# Designing a nanobody against a Dothideomycetes acyl-CoA-binding protein

Target, acyl-CoA-binding protein: MTTSFQKAATDVKNLNSQPSNDELLELYGLYKIANGENIENADKPGMFDLKGKAKYNQWQKFVSEGVTKADAEKKYVELVGSLKQKYGFKG

Starting nanobody, numbered sequentially along the chain: QVQLQESGGGLVQAGSSLRLACAATGSIFENYEMGWYRQAPGKQRGMVAIILDDGTAAYADSVKGRFTISRDNAKNTVYLQMNSLKPEDTATYYCHADLQYNDIIKREKSDYWGQGTQVTVSS

Here is the predicted structure of the unmutated complex.
């Protein structure tokens, strides 16, 4: 876990406006991989947990695409940088 | 900041239909899970129906097949169509908005409630 990744994870909480739900799901999936979490050890969401399903599916999608921990850290930092431009950032 | 205003409640006979509406103002409506909750006297507030940004919905077992939740993102409005009403449906109905994925970036204020609208179903 890099200093740039840790800073991005903090900065994303200080955007001036809420990102879209799709952008939030991307952040989630990248964050889980960048933290080294293993989806095989995660509790699967229940049949009626619609938000948990969406989060799990996004994470699974990146895992199946072969996104590595290092790739996820880089992609997360890049995504947060773009969100800061799009939504504004308060220091 | 989100403000929610319910309408459409009233007194009706068993077997009748009502349509509740909840108009939202303020923040971007399409980022919210919207829902209807109800509370009868002496009972806890309970979920009736919820609807996500993409229109996917879930219902309490007691209302499945009778109630339909829908949303119109262009009008910032969520609806509850209530068919085949029973005396047991008598309650104050509350509109609820919750930032759908707030747990991902954790903003301090994430959910809002309306004032409630009374639905009374007489036998």
């Amino acid at each position: 876990m890099t200093t740039s990744f840790q800073k991005a994870a903090t900065d994303v909480k200080n955007l001036n406006s809420q990102p879209s739900n799709d952008e939030l799901l991307e952040l989630y999936g990248l964050y889980k991989i960048a933290n080294g979490e293993n989806i095989e050890n995660a509790d699967k969401p229940g049949m009626f947990d619609l938000k948990g399903k969406a989060k799990y599916n996004q994470w699974q999608k990146f895992v199946s695409e072969g996104v590595t921990k290092a790739d996820a850290e880089k992609k997360y930092v890049e995504l947060v940088g773009s969100l800061k431009q799009k939504y504004g950032f308060k220091g | 900041q989100v403000q929610l205003q319910e309408s459409g409640g009233g007194l009706v006979q068993a077997g009748s239909s009502l349509r509740l509406a909840c108009a939202a103002t303020g923040s971007i409506f399409e980022n919210y899970e919207m829902g209807w909750y109800r509370q009868a006297p002496g009972k806890q507030r309970g979920m009736v129906a919820i609807i996500l940004d993409d229109g996917t919905a879930a219902y309490a077992d007691s209302v499945k097949g009778r109630f339909t939740i829908s949303r119109d993102n262009a009008k910032n409005t969520v609806y509850l169509q209530m068919n085949s009403l029973k005396p047991e449906d008598t309650a104050t109905y509350y509109c609820h908005a919750d930032l759908q994925y707030n747990d991902i970036i954790k903003r301090e204020k994430s959910d809002y409630w309306g004032q409630g609208t009374q639905v009374t179903v007489s036998s």

All structures and binding outcomes here are computed predictions that experiments would have to confirm.

## Design 1

Problem: How does the starting nanobody fare with asparagine in place of Asp53 in CDR2 and phenylalanine in place of Leu99 in CDR3?

Solution: The pair is predicted to be damaging, so the starting design remains the running best. Asn53 still hydrogen-bonds to target Asn21, Phe99 still rests against target Gln18, and binder Asn31 gains a bond to the Asn21 backbone. These contacts do not explain the decline.

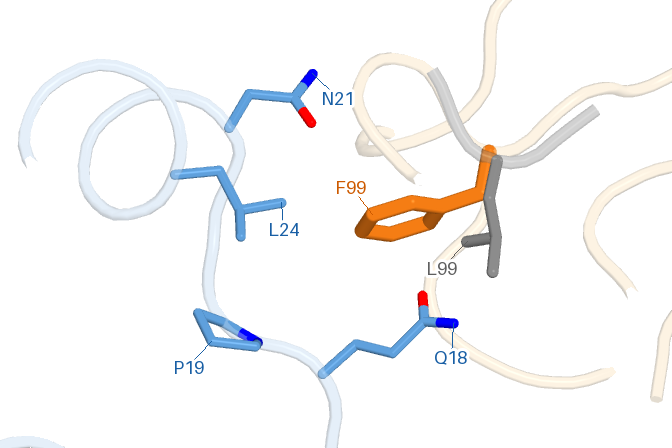
Phenylalanine in place of Leu99 near target Gln18, Pro19, Asn21 and Leu24, with the old side chain gray, the new one orange and target residues blue. Dashes in these pictures mark polar contacts in a single prediction; only those that persist from model to model count as bonds in the text.

## Design 2

Problem: What does arginine in place of Asn31 in CDR1 do?

Solution: This swap is predicted to be tolerated, leaving the design about level, and is not kept. Asn31 only grazes the target stretch from Gln18 to Asn21, whereas the longer arginine lies against Gln18 and hydrogen-bonds to the backbone of Gln18 and Pro19. Binder Asp98 also gains a salt bridge to target Lys51. Extra contacts evidently need not improve a design.

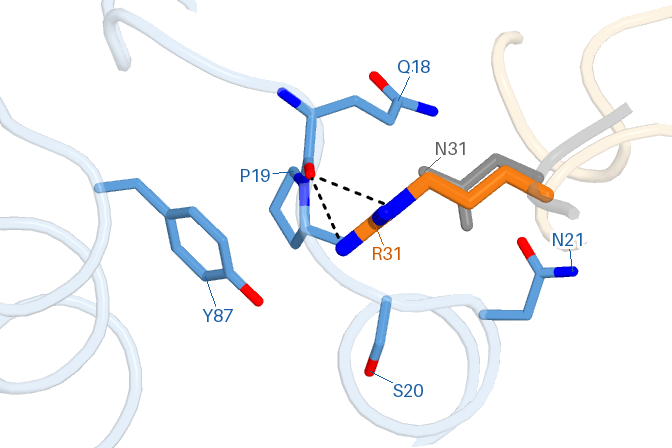
Arginine in place of Asn31, with target Gln18, Pro19, Ser20 and Asn21.

## Design 3

Problem: What follows from valine in place of Thr56 in CDR2 and asparagine in place of Tyr101 in CDR3?

Solution: The prediction is severely damaging, with no reliable binding mode. In the running best, Thr56 touches target Leu50, while Tyr101 lies among target Asn21, Leu24, Leu25, Lys51, Ala54 and Lys55. A small polar asparagine probably cannot fill the space of that ring, though the valine may share the blame.

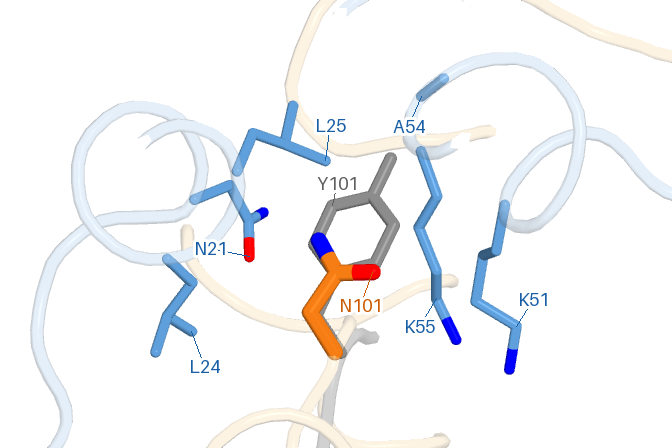
Asparagine in place of Tyr101, with target Asn21, Leu24, Leu25, Lys51, Ala54 and Lys55.

## Design 4

Problem: How do threonine in place of Asn31 and methionine in place of Tyr101 perform?

Solution: Together they are predicted to be damaging. Thr31, like asparagine, hardly meets the target. Met101 retains target Leu24, Leu25 and Lys55 but gives up Asn21, Lys51 and Ala54, and binder Leu52, Leu99 and Ile104 each lose a contact, despite gains elsewhere. A flexible hydrophobic chain seems to replace only part of the tyrosine.

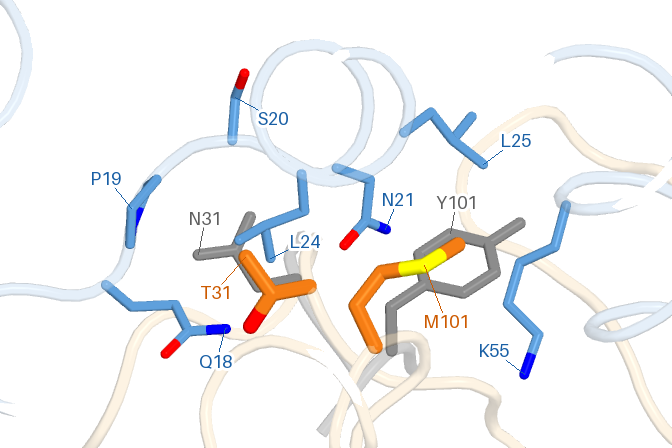
Methionine in place of Tyr101 and threonine in place of Asn31, with target Gln18 to Asn21, Leu24, Leu25 and Lys55.

## Design 5

Problem: What happens with glutamate in place of Asp53?

Solution: Even this conservative swap is predicted to be damaging. The hydrogen bond to target Asn21 survives and binder Asp98 pairs with target Lys51, but binder Leu52 loses touch with that lysine. Since the charge is unchanged, the extra methylene may be the difficulty, making the same bond harder to accommodate.

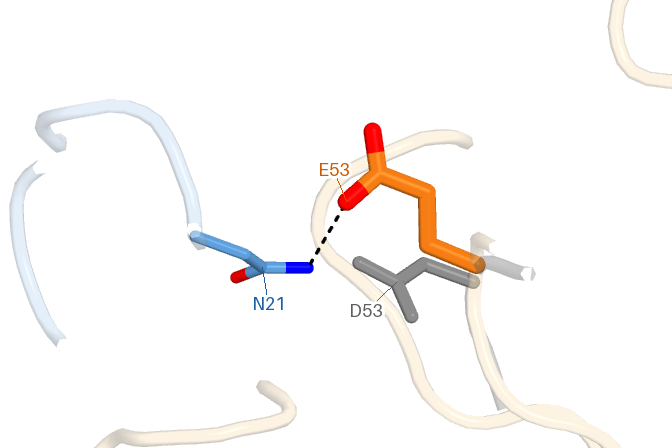
Glutamate in place of Asp53, with target Asn21.

## Design 6

Problem: What is the effect of lysine in place of Gln100 in CDR3?

Solution: A heavily damaging effect is predicted, and the nanobody can no longer be placed with confidence. Neutral Gln100 sits against target Lys51, so a lysine here would bring two positive charges together. Repulsion is the likely cause.

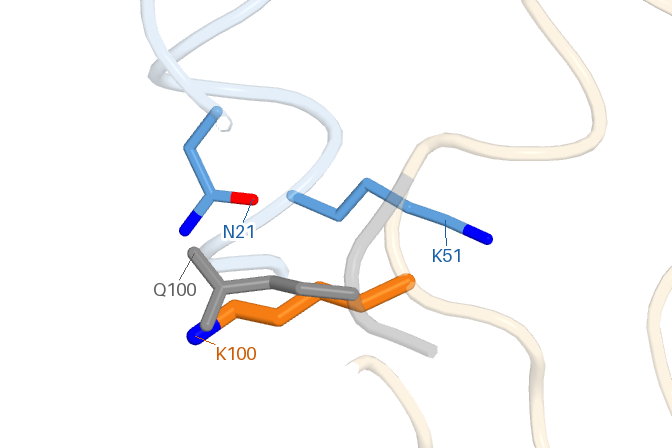
Lysine in place of Gln100, with target Asn21 and Lys51.

## Design 7

Problem: How does CDR3 respond to phenylalanine in place of Tyr101 and glutamate in place of Asp103?

Solution: The combination is predicted to be highly damaging, leaving no dependable model of the complex. Phenylalanine keeps the ring that lies against target Leu24 and Leu25 but lacks the hydroxyl. Glutamate keeps the charge with which Asp103 pairs with target Lys55, on a longer chain. The hydroxyl may matter, but this design cannot separate the swaps.

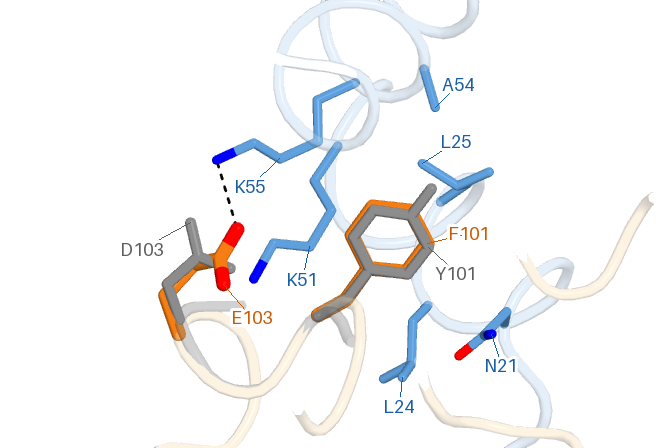
Phenylalanine in place of Tyr101 and glutamate in place of Asp103, with target Asn21, Leu24, Leu25, Lys51 and Lys55.

## Design 8

Problem: What comes of tyrosine in place of Asp53?

Solution: On its own, this swap is predicted to be very damaging, and no convincing complex emerges. The short acid that hydrogen-bonds to target Asn21 gives way to a bulky neutral ring. Taken with the glutamate result, this suggests little spare room here.

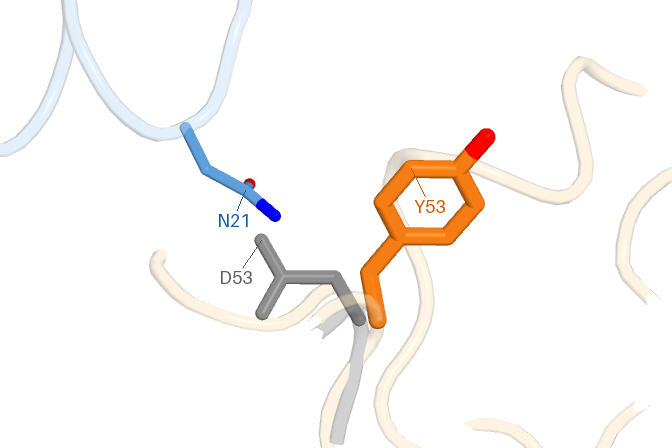
Tyrosine in place of Asp53, with target Asn21.

## Design 9

Problem: What do glutamine in place of Asn102 and leucine in place of Ile105, both in CDR3, do?

Solution: They are predicted to be advantageous, and both enter the running best. Asn102 has no lasting target contact, but the longer glutamine reaches a hydrogen bond with target Gln18. Leu105 keeps hydrophobic contact with target Val12 and Leu24 while releasing Pro19. Elsewhere, binder Glu33 and Asp98 gain contacts with target Lys51 and binder Lys106 meets target Lys13, while binder Leu52 and Tyr101 each lose one. The new hydrogen bond plausibly helps, but neither swap is tested alone.

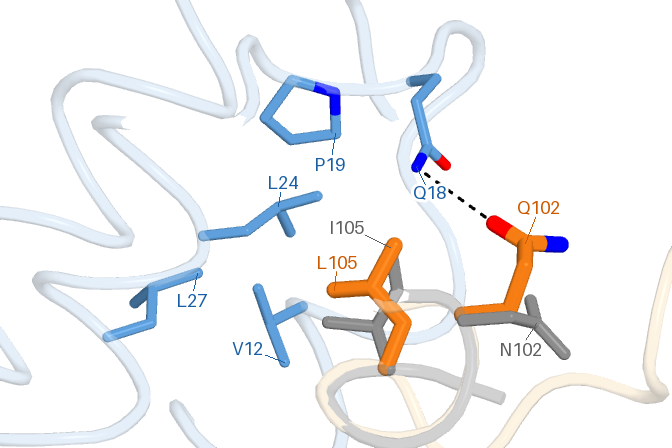
Leucine in place of Ile105 and glutamine in place of Asn102, with target Val12, Gln18, Pro19, Leu24 and Leu27.

## Design 10

Problem: How does the running best fare with phenylalanine in place of Ile50 and histidine in place of Asp53, both in CDR2?

Solution: The predicted result is severely damaging, with no trustworthy placement on the target. Binder Ile50 normally rests against target Leu50, and Asp53 bonds to target Asn21. Either new ring could crowd the interface, and trouble with histidine would echo the tyrosine result.

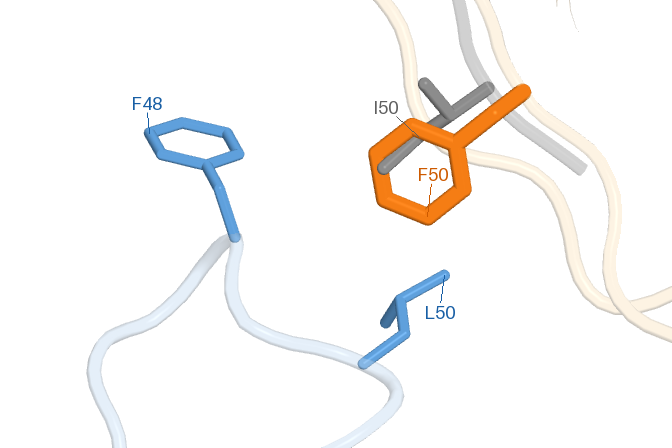
Phenylalanine in place of binder Ile50, with target Phe48 and Leu50.

## Design 11

Problem: What happens to CDR2 with threonine in place of Leu52 and tyrosine in place of Thr56?

Solution: These swaps are predicted to be damaging. Both original residues contact target Leu50; afterward Thr52 still does, but Tyr56 only brushes it. Binder Glu33 loses its packing against target Lys51, and binder Gln100 loses target Asn21. A smaller, more polar residue at 52 may cover the leucine less well, although the tyrosine could also be responsible.

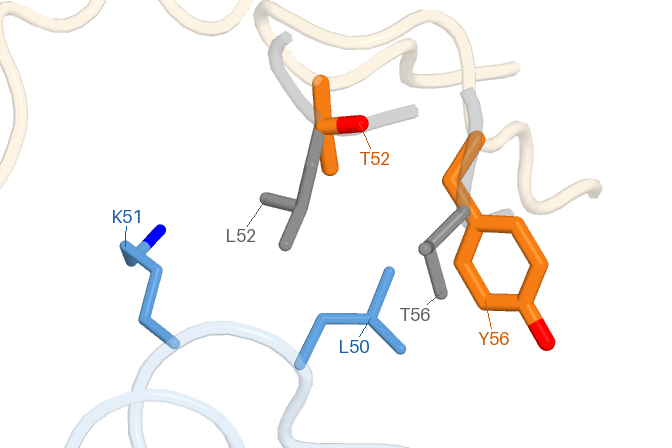
Threonine in place of Leu52 and tyrosine in place of Thr56, with target Leu50 and Lys51.

## Design 12

Problem: What results from methionine in place of Gln100 and glutamate in place of Asp103?

Solution: The pair is predicted to be strongly advantageous and is carried forward. Met100 keeps glutamine's contact with target Lys51, though here not with Asn21, and Glu103 preserves the salt bridge to target Lys55. In CDR1, Ile28 now meets target Gln18, and Asn31 hydrogen-bonds to target Asn21 and the Pro19 backbone. Uncharged methionine may suit the hydrocarbon stem of Lys51, but the credit cannot be divided. Glu103 is acceptable in this setting, which casts suspicion on Phe101 in design 7.

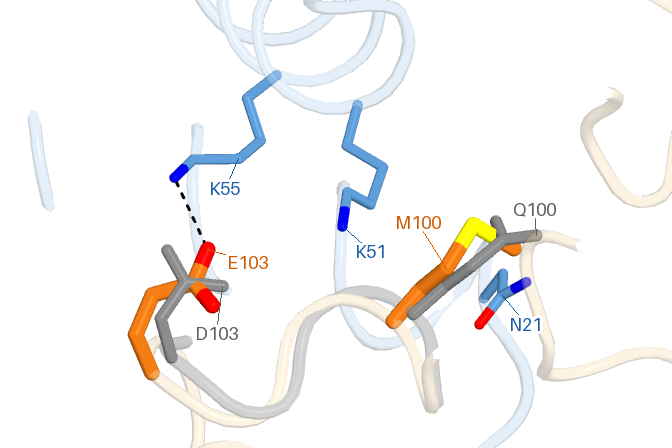
Methionine in place of Gln100 and glutamate in place of Asp103, with target Asn21, Lys51 and Lys55.

## Design 13

Problem: What does isoleucine in place of Leu52 do?

Solution: Predicted to be advantageous, this swap joins the running best. Both isomers lie against target Leu50. Nearby, binder Asn31 trades its hydrogen bond to target Asn21 for close packing, and binder Asp53 also settles against Asn21. Isoleucine's shape may seat the loops better while retaining the hydrophobic bulk that threonine lacks.

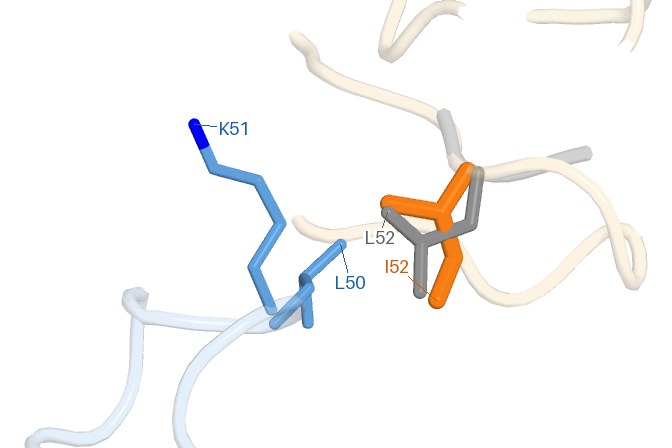
Isoleucine in place of Leu52, with target Leu50 and Lys51.

## Design 14

Problem: How do valine in place of Asp98 and isoleucine in place of Leu99 affect CDR3?

Solution: Their joint effect is predicted to be damaging. Valine cannot make Asp98's salt bridge to target Lys51, and Ile99 only skims target Gln18, where leucine fits closely. Binder Met100 loses a contact with target Asn21 that it has in the running best, while binder Asn31 regains its bond there. Removing a countercharge from Lys51 is a plausible cost.

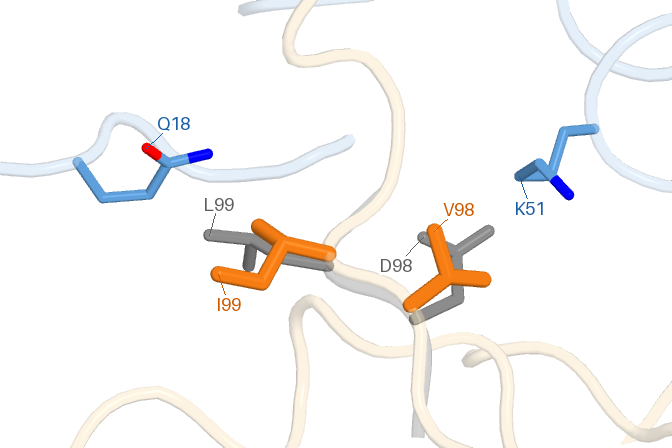
Isoleucine in place of Leu99 and valine in place of Asp98, with target Gln18 and Lys51.

## Design 15

Problem: What follows from lysine in place of Leu99 and proline in place of Leu105?

Solution: The prediction is strongly damaging. Lys99 stays against target Gln18 and adds a hydrogen bond, but Pro105 touches target Lys13 instead of Val12 and Leu24. Binder Glu33 loses its salt bridge to target Lys51, and binder Ile28 and Asn31 lose their links to target Gln18 and Pro19. Proline may both remove a hydrophobic anchor and distort the loop, though the added charge could contribute.

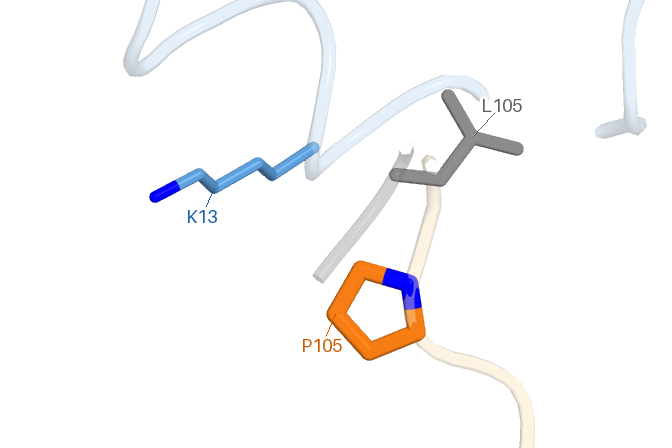
Proline in place of Leu105 near target Lys13, with the old binder laid onto the new pose.

## Design 16

Problem: What happens with glycine in place of Ala57 in CDR2 and asparagine in place of Tyr101?

Solution: This pair is predicted to be very damaging, and the binding mode becomes uncertain. Ala57 has only glancing contact with target Leu50, whereas Tyr101 spans target Asn21, Leu24, Leu25, Lys51 and Lys55. Glycine could loosen CDR2, but the same outcome in design 3 points toward the lost tyrosine.

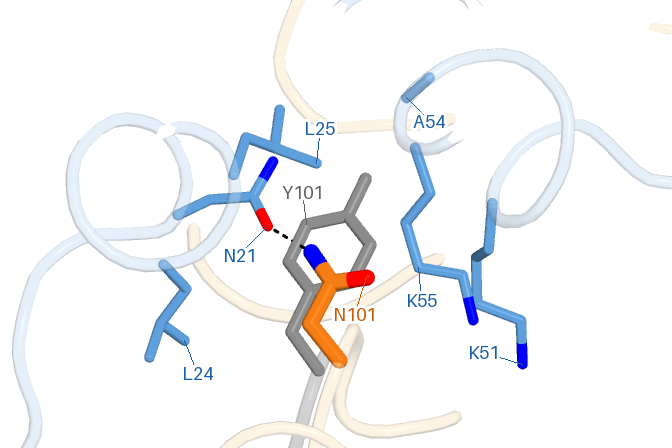
Asparagine in place of Tyr101, with target Asn21, Leu24, Leu25, Lys51, Ala54 and Lys55.

## Design 17

Problem: How do phenylalanine in place of Thr56 and threonine in place of Gln102 perform?

Solution: They are predicted to be damaging. Position 56 is by now marginal to target Leu50, and phenylalanine does not change that. Thr102 loses the hydrogen bond to target Gln18, probably because, like asparagine, it is too short. Binder Met100 and Leu105 gain contacts with Gln18, but binder Lys106 loses a bond to the target Ala9 backbone and sits near the like-charged target Lys13.

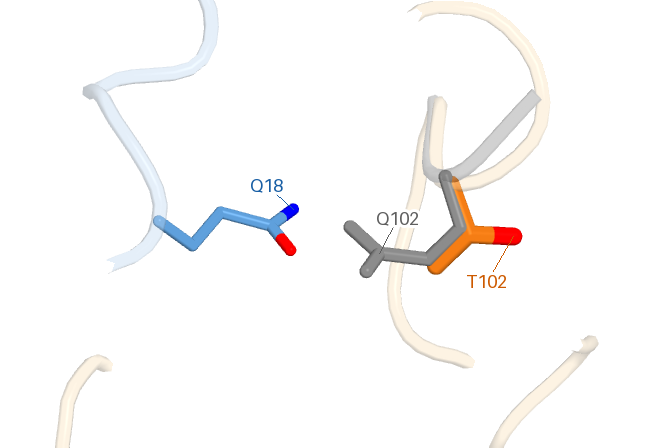
Threonine in place of Gln102, with target Gln18.

## Design 18

Problem: What is the effect of serine in place of Asp53 and phenylalanine in place of Ile104 in CDR3?

Solution: A heavily damaging effect is predicted. Ser53 no longer bonds to target Asn21. Phe104 keeps isoleucine's contacts with target Leu24 and Tyr28 and adds Leu27, yet the binder loses the Glu33 salt bridge and the Gln102 and Lys106 hydrogen bonds. The larger ring may shift CDR3 at the expense of these polar links.

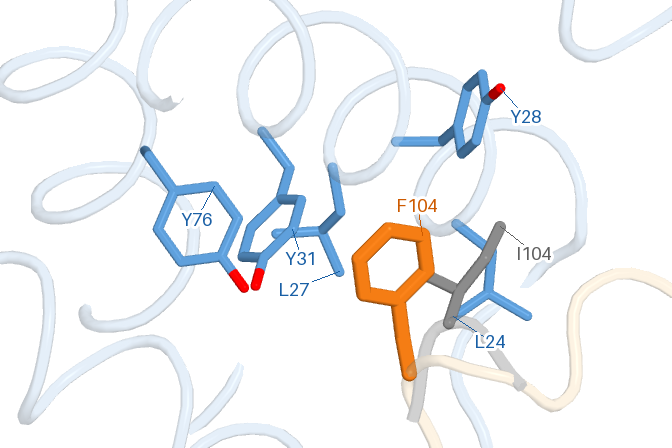
Phenylalanine in place of Ile104, with target Leu24, Leu27, Tyr28, Tyr31 and Tyr76.

## Design 19

Problem: What comes of valine in place of Ile28 in CDR1 and serine in place of Asp53?

Solution: The swaps are predicted to be damaging. Both shorter side chains lose contact, Val28 with target Gln18 and Ser53 with target Asn21. Binder Tyr101 gains a bond to the target Lys51 backbone, while binder Lys106 loses its bond to Ala9. Serine is shared with design 18, so the steeper decline there may reflect Phe104.

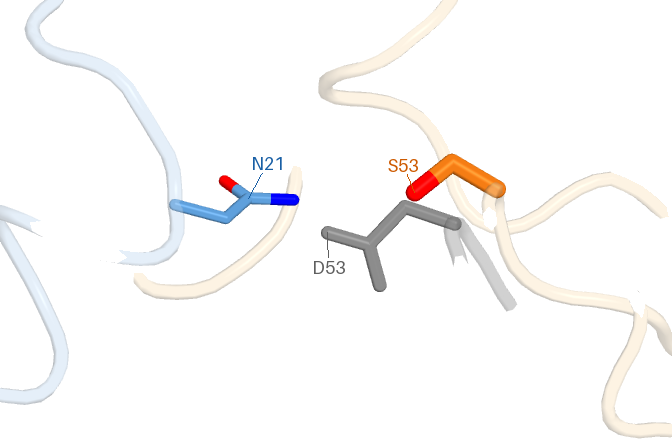
Serine in place of Asp53, with target Asn21.

## What this target wants from a binder

The best overall is design 13, which carries Ile52, Met100, Gln102, Glu103 and Leu105. Together these swaps are predicted to be strongly advantageous over the start, with a confidently modelled interface.

Final nanobody: QVQLQESGGGLVQAGSSLRLACAATGSIFENYEMGWYRQAPGKQRGMVAIIIDDGTAAYADSVKGRFTISRDNAKNTVYLQMNSLKPEDTATYYCHADLMYQEILKREKSDYWGQGTQVTVSS

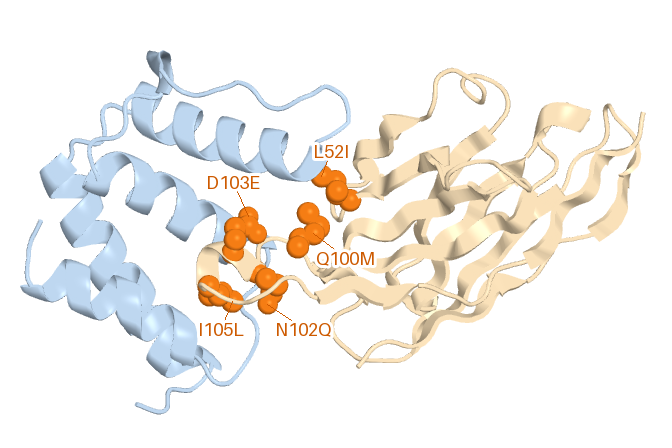
The final complex, with the target pale blue, the binder pale orange and side chains that differ from the start as orange spheres.

The predictions favor a hydrophobic CDR3 core on the target's helices: Tyr101 against Leu24 and Leu25, with aliphatic residues at 104 and 105 covering target Val12, Leu24 and Tyr28. In CDR2, isoleucines at 50 and 52 suit target Leu50.

Around this core, they favor acids facing the target's lysines, with Glu33 and Asp98 at Lys51 and Glu103 at Lys55, plus uncharged methionine at 100. Target Asn21 is best served by the short acid Asp53, and target Gln18 by Ile28, Leu99 and a glutamine at 102 long enough to hydrogen-bond.

The predictions argue against positive charge at 100 and against replacing Asp53, especially with a ring. On evidence from paired swaps, they also disfavor replacing Tyr101, removing the acid at 98, and placing phenylalanine at 104 or proline at 105.